# Shaping a nanobody against a PucR family regulator

A glutamate sits between two valines on a helical surface of the target, a PucR family transcriptional regulator from Antrihabitans stalactiti, placing a negative charge amid hydrophobic side chains. The binder facing it is a nanobody. Nothing here was tested at the bench, and all structures and binding effects are computed predictions.

Target, possibly a single domain: MASADDEGMRALVARELAGIDGLDANSQRLRETLHAYIRNLNSPDAAARSLGVHKNTVRYRIQRIEELLGHDIASRRVQLEVALECVAVYGPAVL

Starting nanobody: QVQLQESGGGLVQPGGSLRLSCAASGRTENAILMSWFRQAPGKEREFVAVATWSGNFAFYADSVQGRFTVSRDDAKNTVYLQMNSLKPEDTAVYYCAIVVRTSGDGRKIYWGQGTQVTVSS

Folding the sequences together gives this model.
Amino acid sequence: MASADDEGMRALVARELAGIDGLDANSQRLRETLHAYIRNLNSPDAAARSLGVHKNTVRYRIQRIEELLGHDIASRRVQLEVALECVAVYGPAVL
Amino acid sequence: QVQLQESGGGLVQPGGSLRLSCAASGRTENAILMSWFRQAPGKEREFVAVATWSGNFAFYADSVQGRFTVSRDDAKNTVYLQMNSLKPEDTAVYYCAIVVRTSGDGRKIYWGQGTQVTVSS
């Protein structure tokens, strides 16, 4: 399944998740936090409950995510959500 | 729990247009993504387009950008791919796919059986 013929989907994922698209544990944690945050209507409290961490941890990670992405989450929320869903469905092959 | 049936393929001349349909039956109330892939003879399946189920965002492969459009008719529970300015390079079997969110933050992808598009003079 992982092949050059998936270039288009990988391009979307790479463009939207640049800075947090690594295969390392920290990048995976940031993507999981971002995904929970977006799914919970950008609520740090709700995301924290979903992730089992303190809300201040979510706030810190969101700030770090925005630094790594180079923009705020709200300005590209739909595109980020699609990219995160593609990673969830197709797995690391699209990273 | 979702079955997909593509239709609308056929033989068309270069420069022509075709609209593919992907009729969904079953439970689609938790659908989140709709997408199209294609596979030419002797090649691996390649991405064509992905869109949110709501239709508020779509992304296309570079090779089809500006020529193809994904849409959906909610009343008919049908996803479409409008293909304009067709080229011989678009010849392939086209597959639709729908991603549904399941319980426990799971996802399931459903595939259709494919419909043949042939662009030839």
């Amino acid at each position: 399944m992982a092949s050059a013929d998936d270039e288009g989907m990988r391009a979307l994922v790479a463009r939207e998740l640049a800075g947090i698209d690594g295969l390392d544990a920290n990048s995976q944690r940031l993507r999981e936090t971002l995904h929970a945050y977006i799914r919970n209507l950008n609520s740090p409290d709700a995301a924290a409950r979903s992730l089992g961490v303190h809300k201040n941890t979510v706030r810190y990670r969101i700030q770090r995510i925005e630094e790594l992405l180079g923009h705020d989450i709200a300005s590209r929320r739909v595109q980020l959500e699609v990219a995160l869903e593609c990673v969830a469905v197709y797995g690391p092959a699209v990273l | 729990q979702v079955q997909l049936q593509e239709s609308g393929g056929g033989l068309v001349q270069p420069g022509g247009s075709l609209r593919l349909s992907c009729a969904a039956s079953g439970r689609t109330e938790n659908a989140i993504l709709m997408s199209w892939f294609r596979q030419a003879p002797g090649k691996e399946r390649e991405f064509v387009a992905v869109a949110t189920w709501s239709g508020n965002f779509a992304f296309y492969a570079d090779s089809v950008q500006g020529r193809f459009t994904v849409s959906r008719d909610d009343a008919k529970n049908t996803v479409y791919l409008q293909m304009n300015s067709l080229k011989p390079e678009d010849t392939a079997v086209y597959y639709c796919a729908i991603v549904v969110r399941t319980s426990g933050d799971g996802r399931k992808i459903y595939w259709g059986q494919g419909t043949q598009v042939t662009v030839s003079s």

Numbering runs sequentially along each chain, without an antibody scheme. Swaps are always in the nanobody, and each trial is compared with the template, the best design so far.

## 1. Position 109

Ile109→Leu alters a CDR3 residue resting on target Val89 and Tyr90. Predicted affinity increases, and this variant becomes the template. Leucine keeps both partners, so the contacts do not explain the gain, though its different branching may fit this hydrophobic patch better.

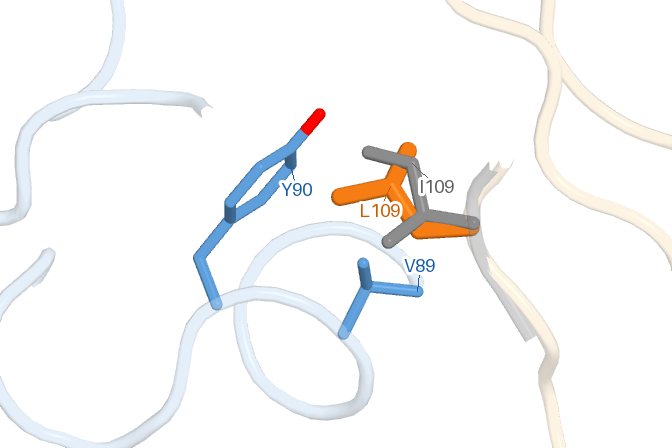
Ile109→Leu beside target Val89 and Tyr90, with the old side chain gray, the new one orange and target residues blue. Dashes in these pictures mark polar contacts in a single prediction; the text counts only contacts that most of the models share.

## 2. Positions 58, 105, 108 and 109

Ala58→Pro in CDR2 accompanies Asp105→Gly, Lys108→Glu and Leu109→Ala in CDR3. Asp105 forms a salt bridge with target Arg39, Leu109 covers target Val89 and Tyr90, and the other two have no steady partner. Predicted binding is sharply reduced, so the template stays. No reliable pose emerges. Removing a charge pair and hydrophobic bulk could both hurt, but no single swap can be blamed.

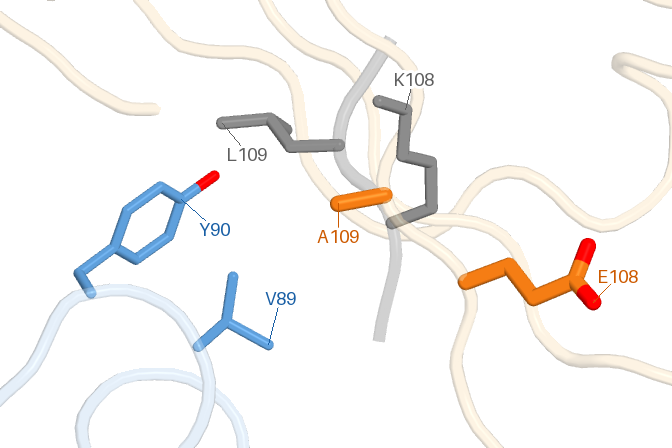
Leu109→Ala and Lys108→Glu, with target Val89 and Tyr90.

## 3. Position 32

Ile32→Val shortens a CDR1 side chain lying against target Glu85. The swap is predicted to be severely damaging and is dropped. Valine only grazes the glutamate, suggesting that it falls short in this setting, although that is a small change for so large an effect.

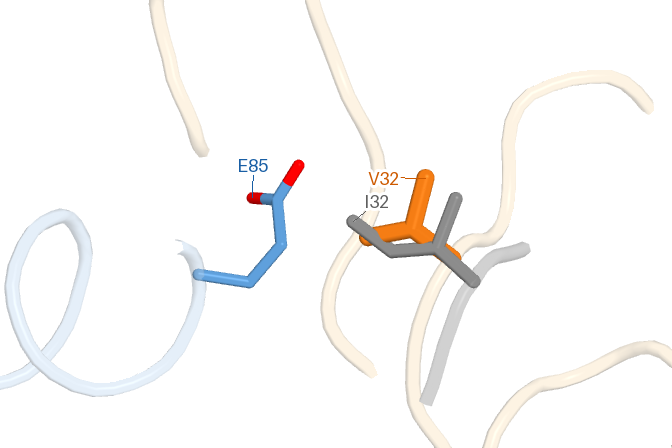
Ile32→Val beside target Glu85.

## 4. Position 52

Thr52→Asn changes a CDR2 residue that just brushes target Val78 and Val82. Predicted binding is improved, and Asn52 joins the template. It settles against target Val82, while the nanobody's Phe57 gains contact with target Leu12. The benefit may come from a better seating of CDR2 as a whole.

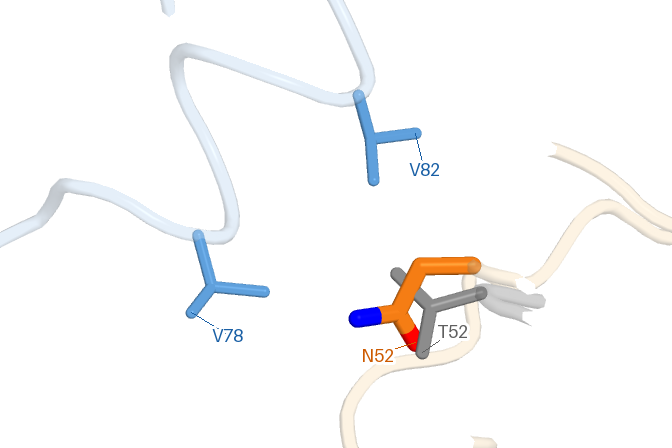
Thr52→Asn near target Val78 and Val82.

## 5. Position 32

Ile32→Val is now made with Asn52 present, again where isoleucine meets target Glu85. Predicted binding is essentially unchanged, and the template keeps isoleucine. This time valine stays against the glutamate, and the nanobody's Leu33 reaches target Cys86. The contrast with trial 3 suggests that a swap's cost depends on the surrounding residues.

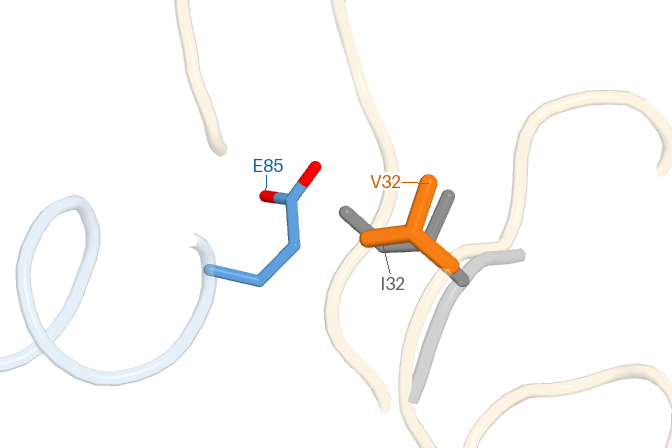
Ile32→Val and target Glu85, in the design carrying Asn52.

## 6. Position 107

Arg107→Tyr replaces a well-connected CDR3 residue. The arginine hydrogen-bonds to target His35, forms a salt bridge with target Glu85 and lies on target Ala88 and Val89, though it is near the like charge of target Arg39. Predicted affinity decreases steeply, and arginine is retained. The pose shifts, leaving tyrosine without a steady partner. In this template, arginine's contacts may help hold the nanobody in place.

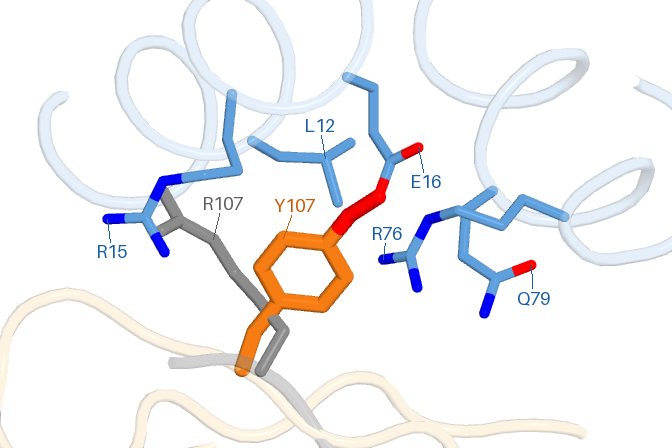
Arg107→Tyr, with the template laid onto the variant's pose and target Leu12, Arg15, Glu16, Arg76 and Gln79 drawn.

## 7. Position 107

Arg107→Glu reverses the charge of the residue linking target His35 and Glu85. This is predicted to be highly damaging, and the template stands. Glutamate pairs with target Arg39 and still touches target Val89, but loses the histidine and puts a negative charge near target Glu85. The nanobody's Asp105 trades its salt bridge to target Arg39 for a backbone hydrogen bond, and Asn52 leaves target Val82. The new charge pair apparently cannot repay these costs.

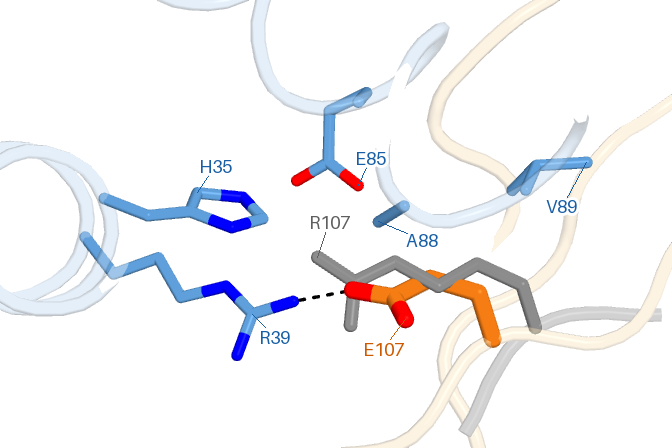
Arg107→Glu among target His35, Arg39, Glu85, Ala88 and Val89.

## 8. Position 52

Asn52→His puts a ring where asparagine touches target Val82. The swap is predicted to be tolerated, without a gain, so Asn52 stays. Histidine contacts target Val78 and Val82 and hydrogen-bonds to target Glu81, while framework Glu44 bonds to the backbone of target Ala4. However, the nanobody's Phe57 loses target Val78, so gains and losses may cancel.

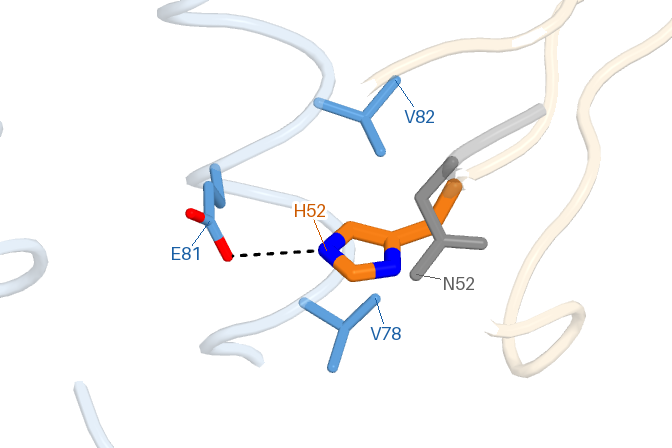
Asn52→His with target Val78, Glu81 and Val82.

## 9. Position 59

Phe59→Tyr adds a hydroxyl to a CDR2 ring lying on target Ala11, Leu12 and Arg15. Predicted affinity holds level, and phenylalanine remains. Tyrosine loses the alanine but keeps the other two partners, suggesting that the shared aromatic ring does most of the work.

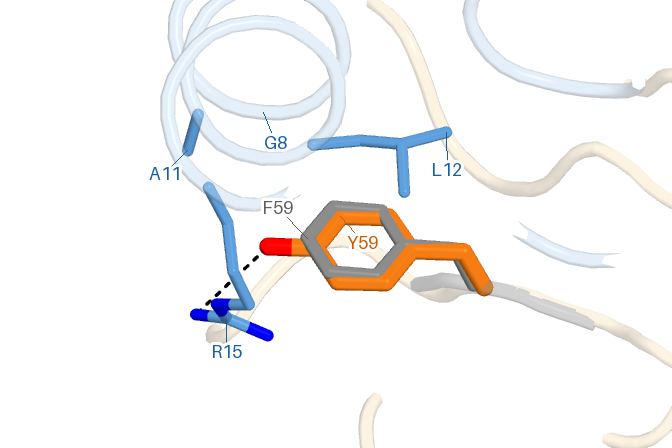
Phe59→Tyr near target Gly8, Ala11, Leu12 and Arg15.

## 10. Position 99

Val99→Thr makes a CDR3 residue touching target Val89 more polar. The template is kept, as predicted binding is about the same. Threonine has nearly valine's shape and preserves the contact, so shape may matter more here than strict hydrophobicity.

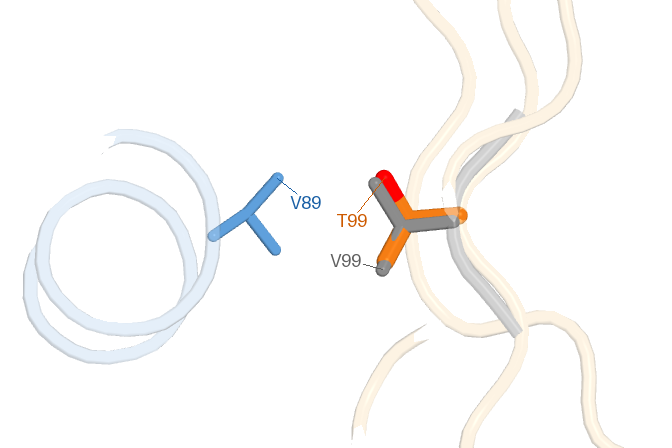
Val99→Thr beside target Val89.

## 11. Position 105

Asp105→Glu lengthens the acid paired with target Arg39. It is predicted to be tolerated but no better, and is not carried forward. The salt bridge survives, and framework Phe47 gains a backbone hydrogen bond with target Asp6. Both side chains are long and flexible, which probably lets the pair absorb the extra carbon.

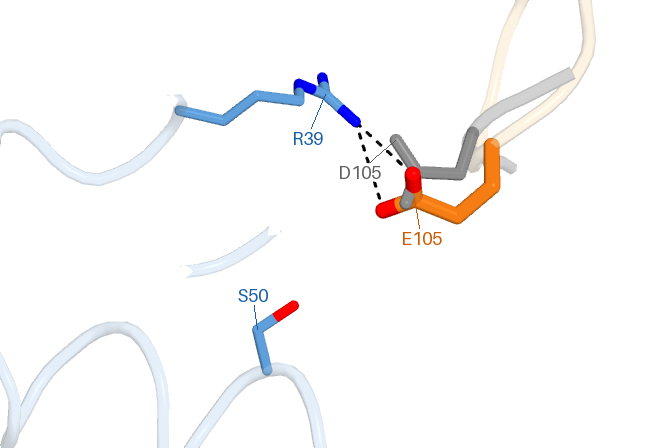
Asp105→Glu with target Arg39 and Ser50.

## 12. Position 57

Phe57→Glu replaces a CDR2 ring nestled among target Leu12, Val78, Gln79 and Val82. Predicted binding is greatly reduced, leaving the template as it was. Glutamate keeps only target Val78, while Asn52 loses target Val82 and Phe59 loses target Ala11. A charged group probably suits this largely hydrophobic surface poorly, and the ring may also support its neighbors.

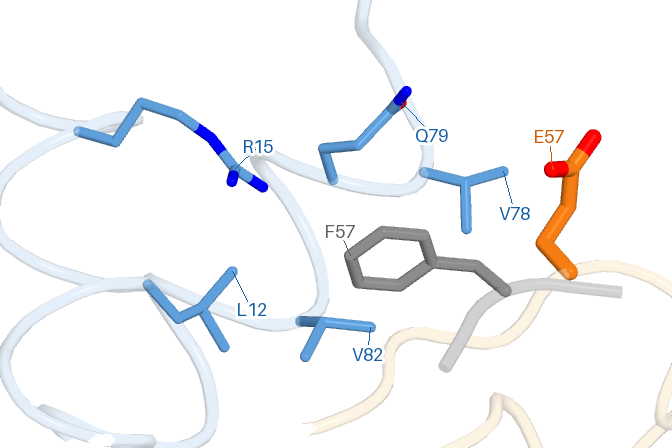
Phe57→Glu among target Leu12, Arg15, Val78, Gln79 and Val82.

## 13. Positions 52, 56, 58 and 102

Asn52→Tyr, Asn56→Gly and Ala58→Thr in CDR2 come with Thr102→Val in CDR3. Asn52 rests on target Val82, Asn56 skims target Val78, and the others make no lasting contact. The set is predicted to be very damaging and is discarded. The model finds no dependable placement. Tyrosine might crowd the interface, or glycine loosen the loop, but these effects cannot be separated.

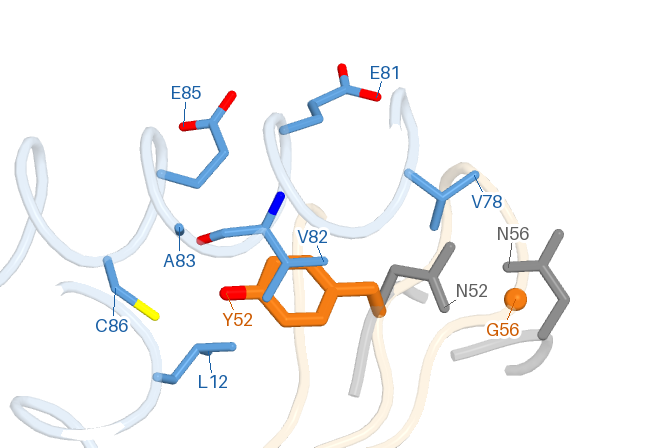
Asn52→Tyr and Asn56→Gly laid onto the template's pose, near target residues including Val78, Glu81, Val82 and Glu85.

## 14. Position 33

Leu33→Asn changes a CDR1 residue lying against target Val82 and Glu85. Predicted affinity decreases drastically, so leucine stays. This single swap leaves the complex without a convincing pose. Asparagine is close to leucine in size, so the likely problem is placing a polar amide against the target's valine.

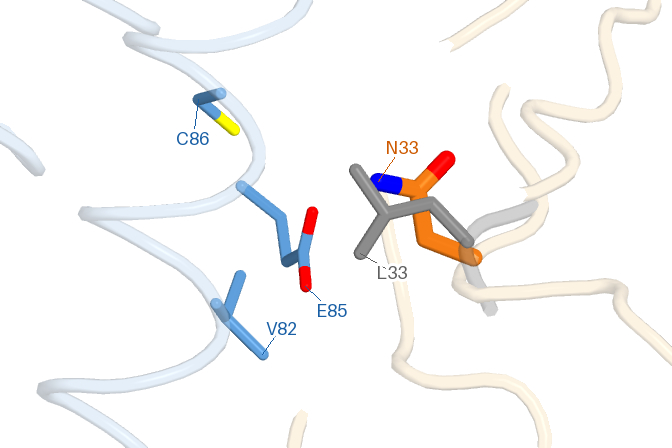
Leu33→Asn laid onto the template's pose, with target Val82, Glu85 and Cys86.

## 15. Positions 32, 100, 102 and 107

Ile32→Val in CDR1 is combined with Val100→Leu, Thr102→Val and Arg107→Tyr in CDR3. Ile32 touches target Glu85, Arg107 engages target His35, Glu85, Ala88 and Val89, and the other two have no steady partner. The combination is predicted to be advantageous, and all four swaps enter the template.

Tyr107 hydrogen-bonds to target His35 and lies against it and target Glu85, Ala88 and Val89, without bringing a positive charge near target Arg39. Val32 keeps its contact, and Asp105 presses closer to target Arg39. Both Arg107 and Arg101 give up their salt bridges to target Glu85, and Asn52 leaves target Val82.

Leu100 and Val102 still make no steady contact, but might shape the loop so that tyrosine fits as it did not in trial 6. The credit belongs to the set.

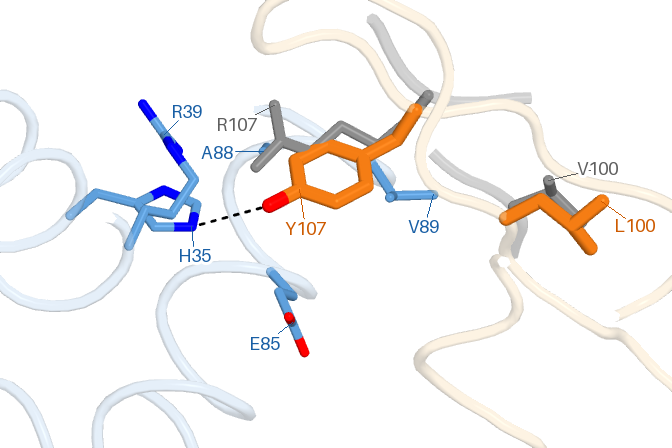
Arg107→Tyr and Val100→Leu, with target His35, Arg39, Glu85, Ala88 and Val89.

## 16. Positions 32, 33, 59 and 99

Val32→Trp, Leu33→Lys, Phe59→Met and Val99→Ile span all three CDRs. On the target, Val32 touches Glu85, Leu33 touches Val82 and Glu85, Phe59 covers Ala11, Leu12 and Arg15, and Val99 meets Val89. Predicted binding is heavily reduced, and none is adopted. No trustworthy pose results. Losing Leu33 is a plausible cause given trial 14, but tryptophan's bulk or the other swaps could contribute.

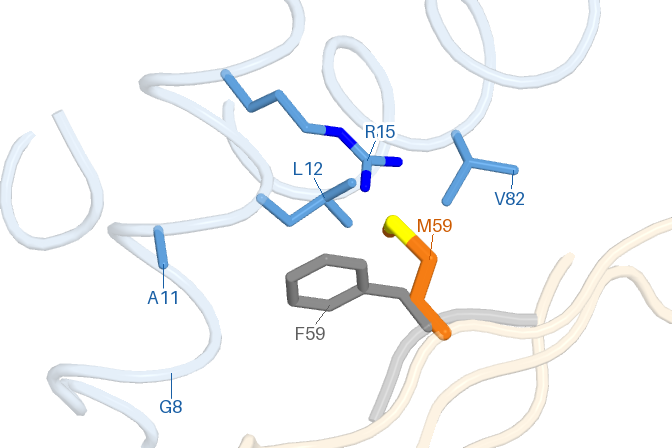
Phe59→Met laid onto the template's pose, with target Gly8, Ala11, Leu12, Arg15 and Val82.

## The resulting design

The best design comes from trial 15 and carries Ile32→Val, Thr52→Asn, Val100→Leu, Thr102→Val, Arg107→Tyr and Ile109→Leu. Its predicted binding is much improved over the start, and its interface is modelled with confidence.

Final nanobody: QVQLQESGGGLVQPGGSLRLSCAASGRTENAVLMSWFRQAPGKEREFVAVANWSGNFAFYADSVQGRFTVSRDDAKNTVYLQMNSLKPEDTAVYYCAIVLRVSGDGYKLYWGQGTQVTVSS

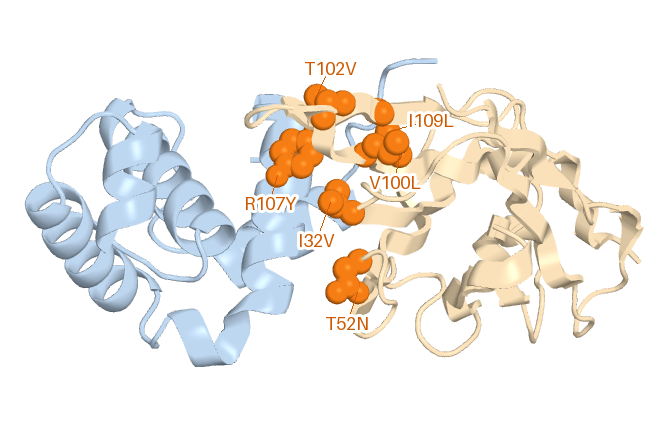
The whole final complex, with the target pale blue, the nanobody pale orange and side chains that differ from the start as orange spheres.

## What this target wants

The predictions favor hydrophobic coverage of the target's helices. Nanobody Leu33 and Phe57 meet around target Val82, an aromatic ring at 59 covers target Leu12 and Arg15, and Leu109 lies on target Val89 and Tyr90. Position 99 accepts valine or threonine. Framework Phe37 on target Tyr90 and Phe47 on target Gly8 and Met9 extend this surface, though neither was varied.

On the polar side, the models accept either acid at nanobody position 105, paired with target Arg39. They favor a residue at 107 that hydrogen-bonds to target His35 while covering target Ala88 and Val89: arginine, or tyrosine with its accompanying swaps. Target Glu85, for all its charge, can be met by packing without a salt bridge. Position 52 does better with asparagine than threonine, and histidine serves about as well.

The predictions argue against a polar replacement for Leu33 and against glutamate at 57 or 107. They also caution against judging Val32 or Tyr107 in isolation, since each fares differently as other residues change.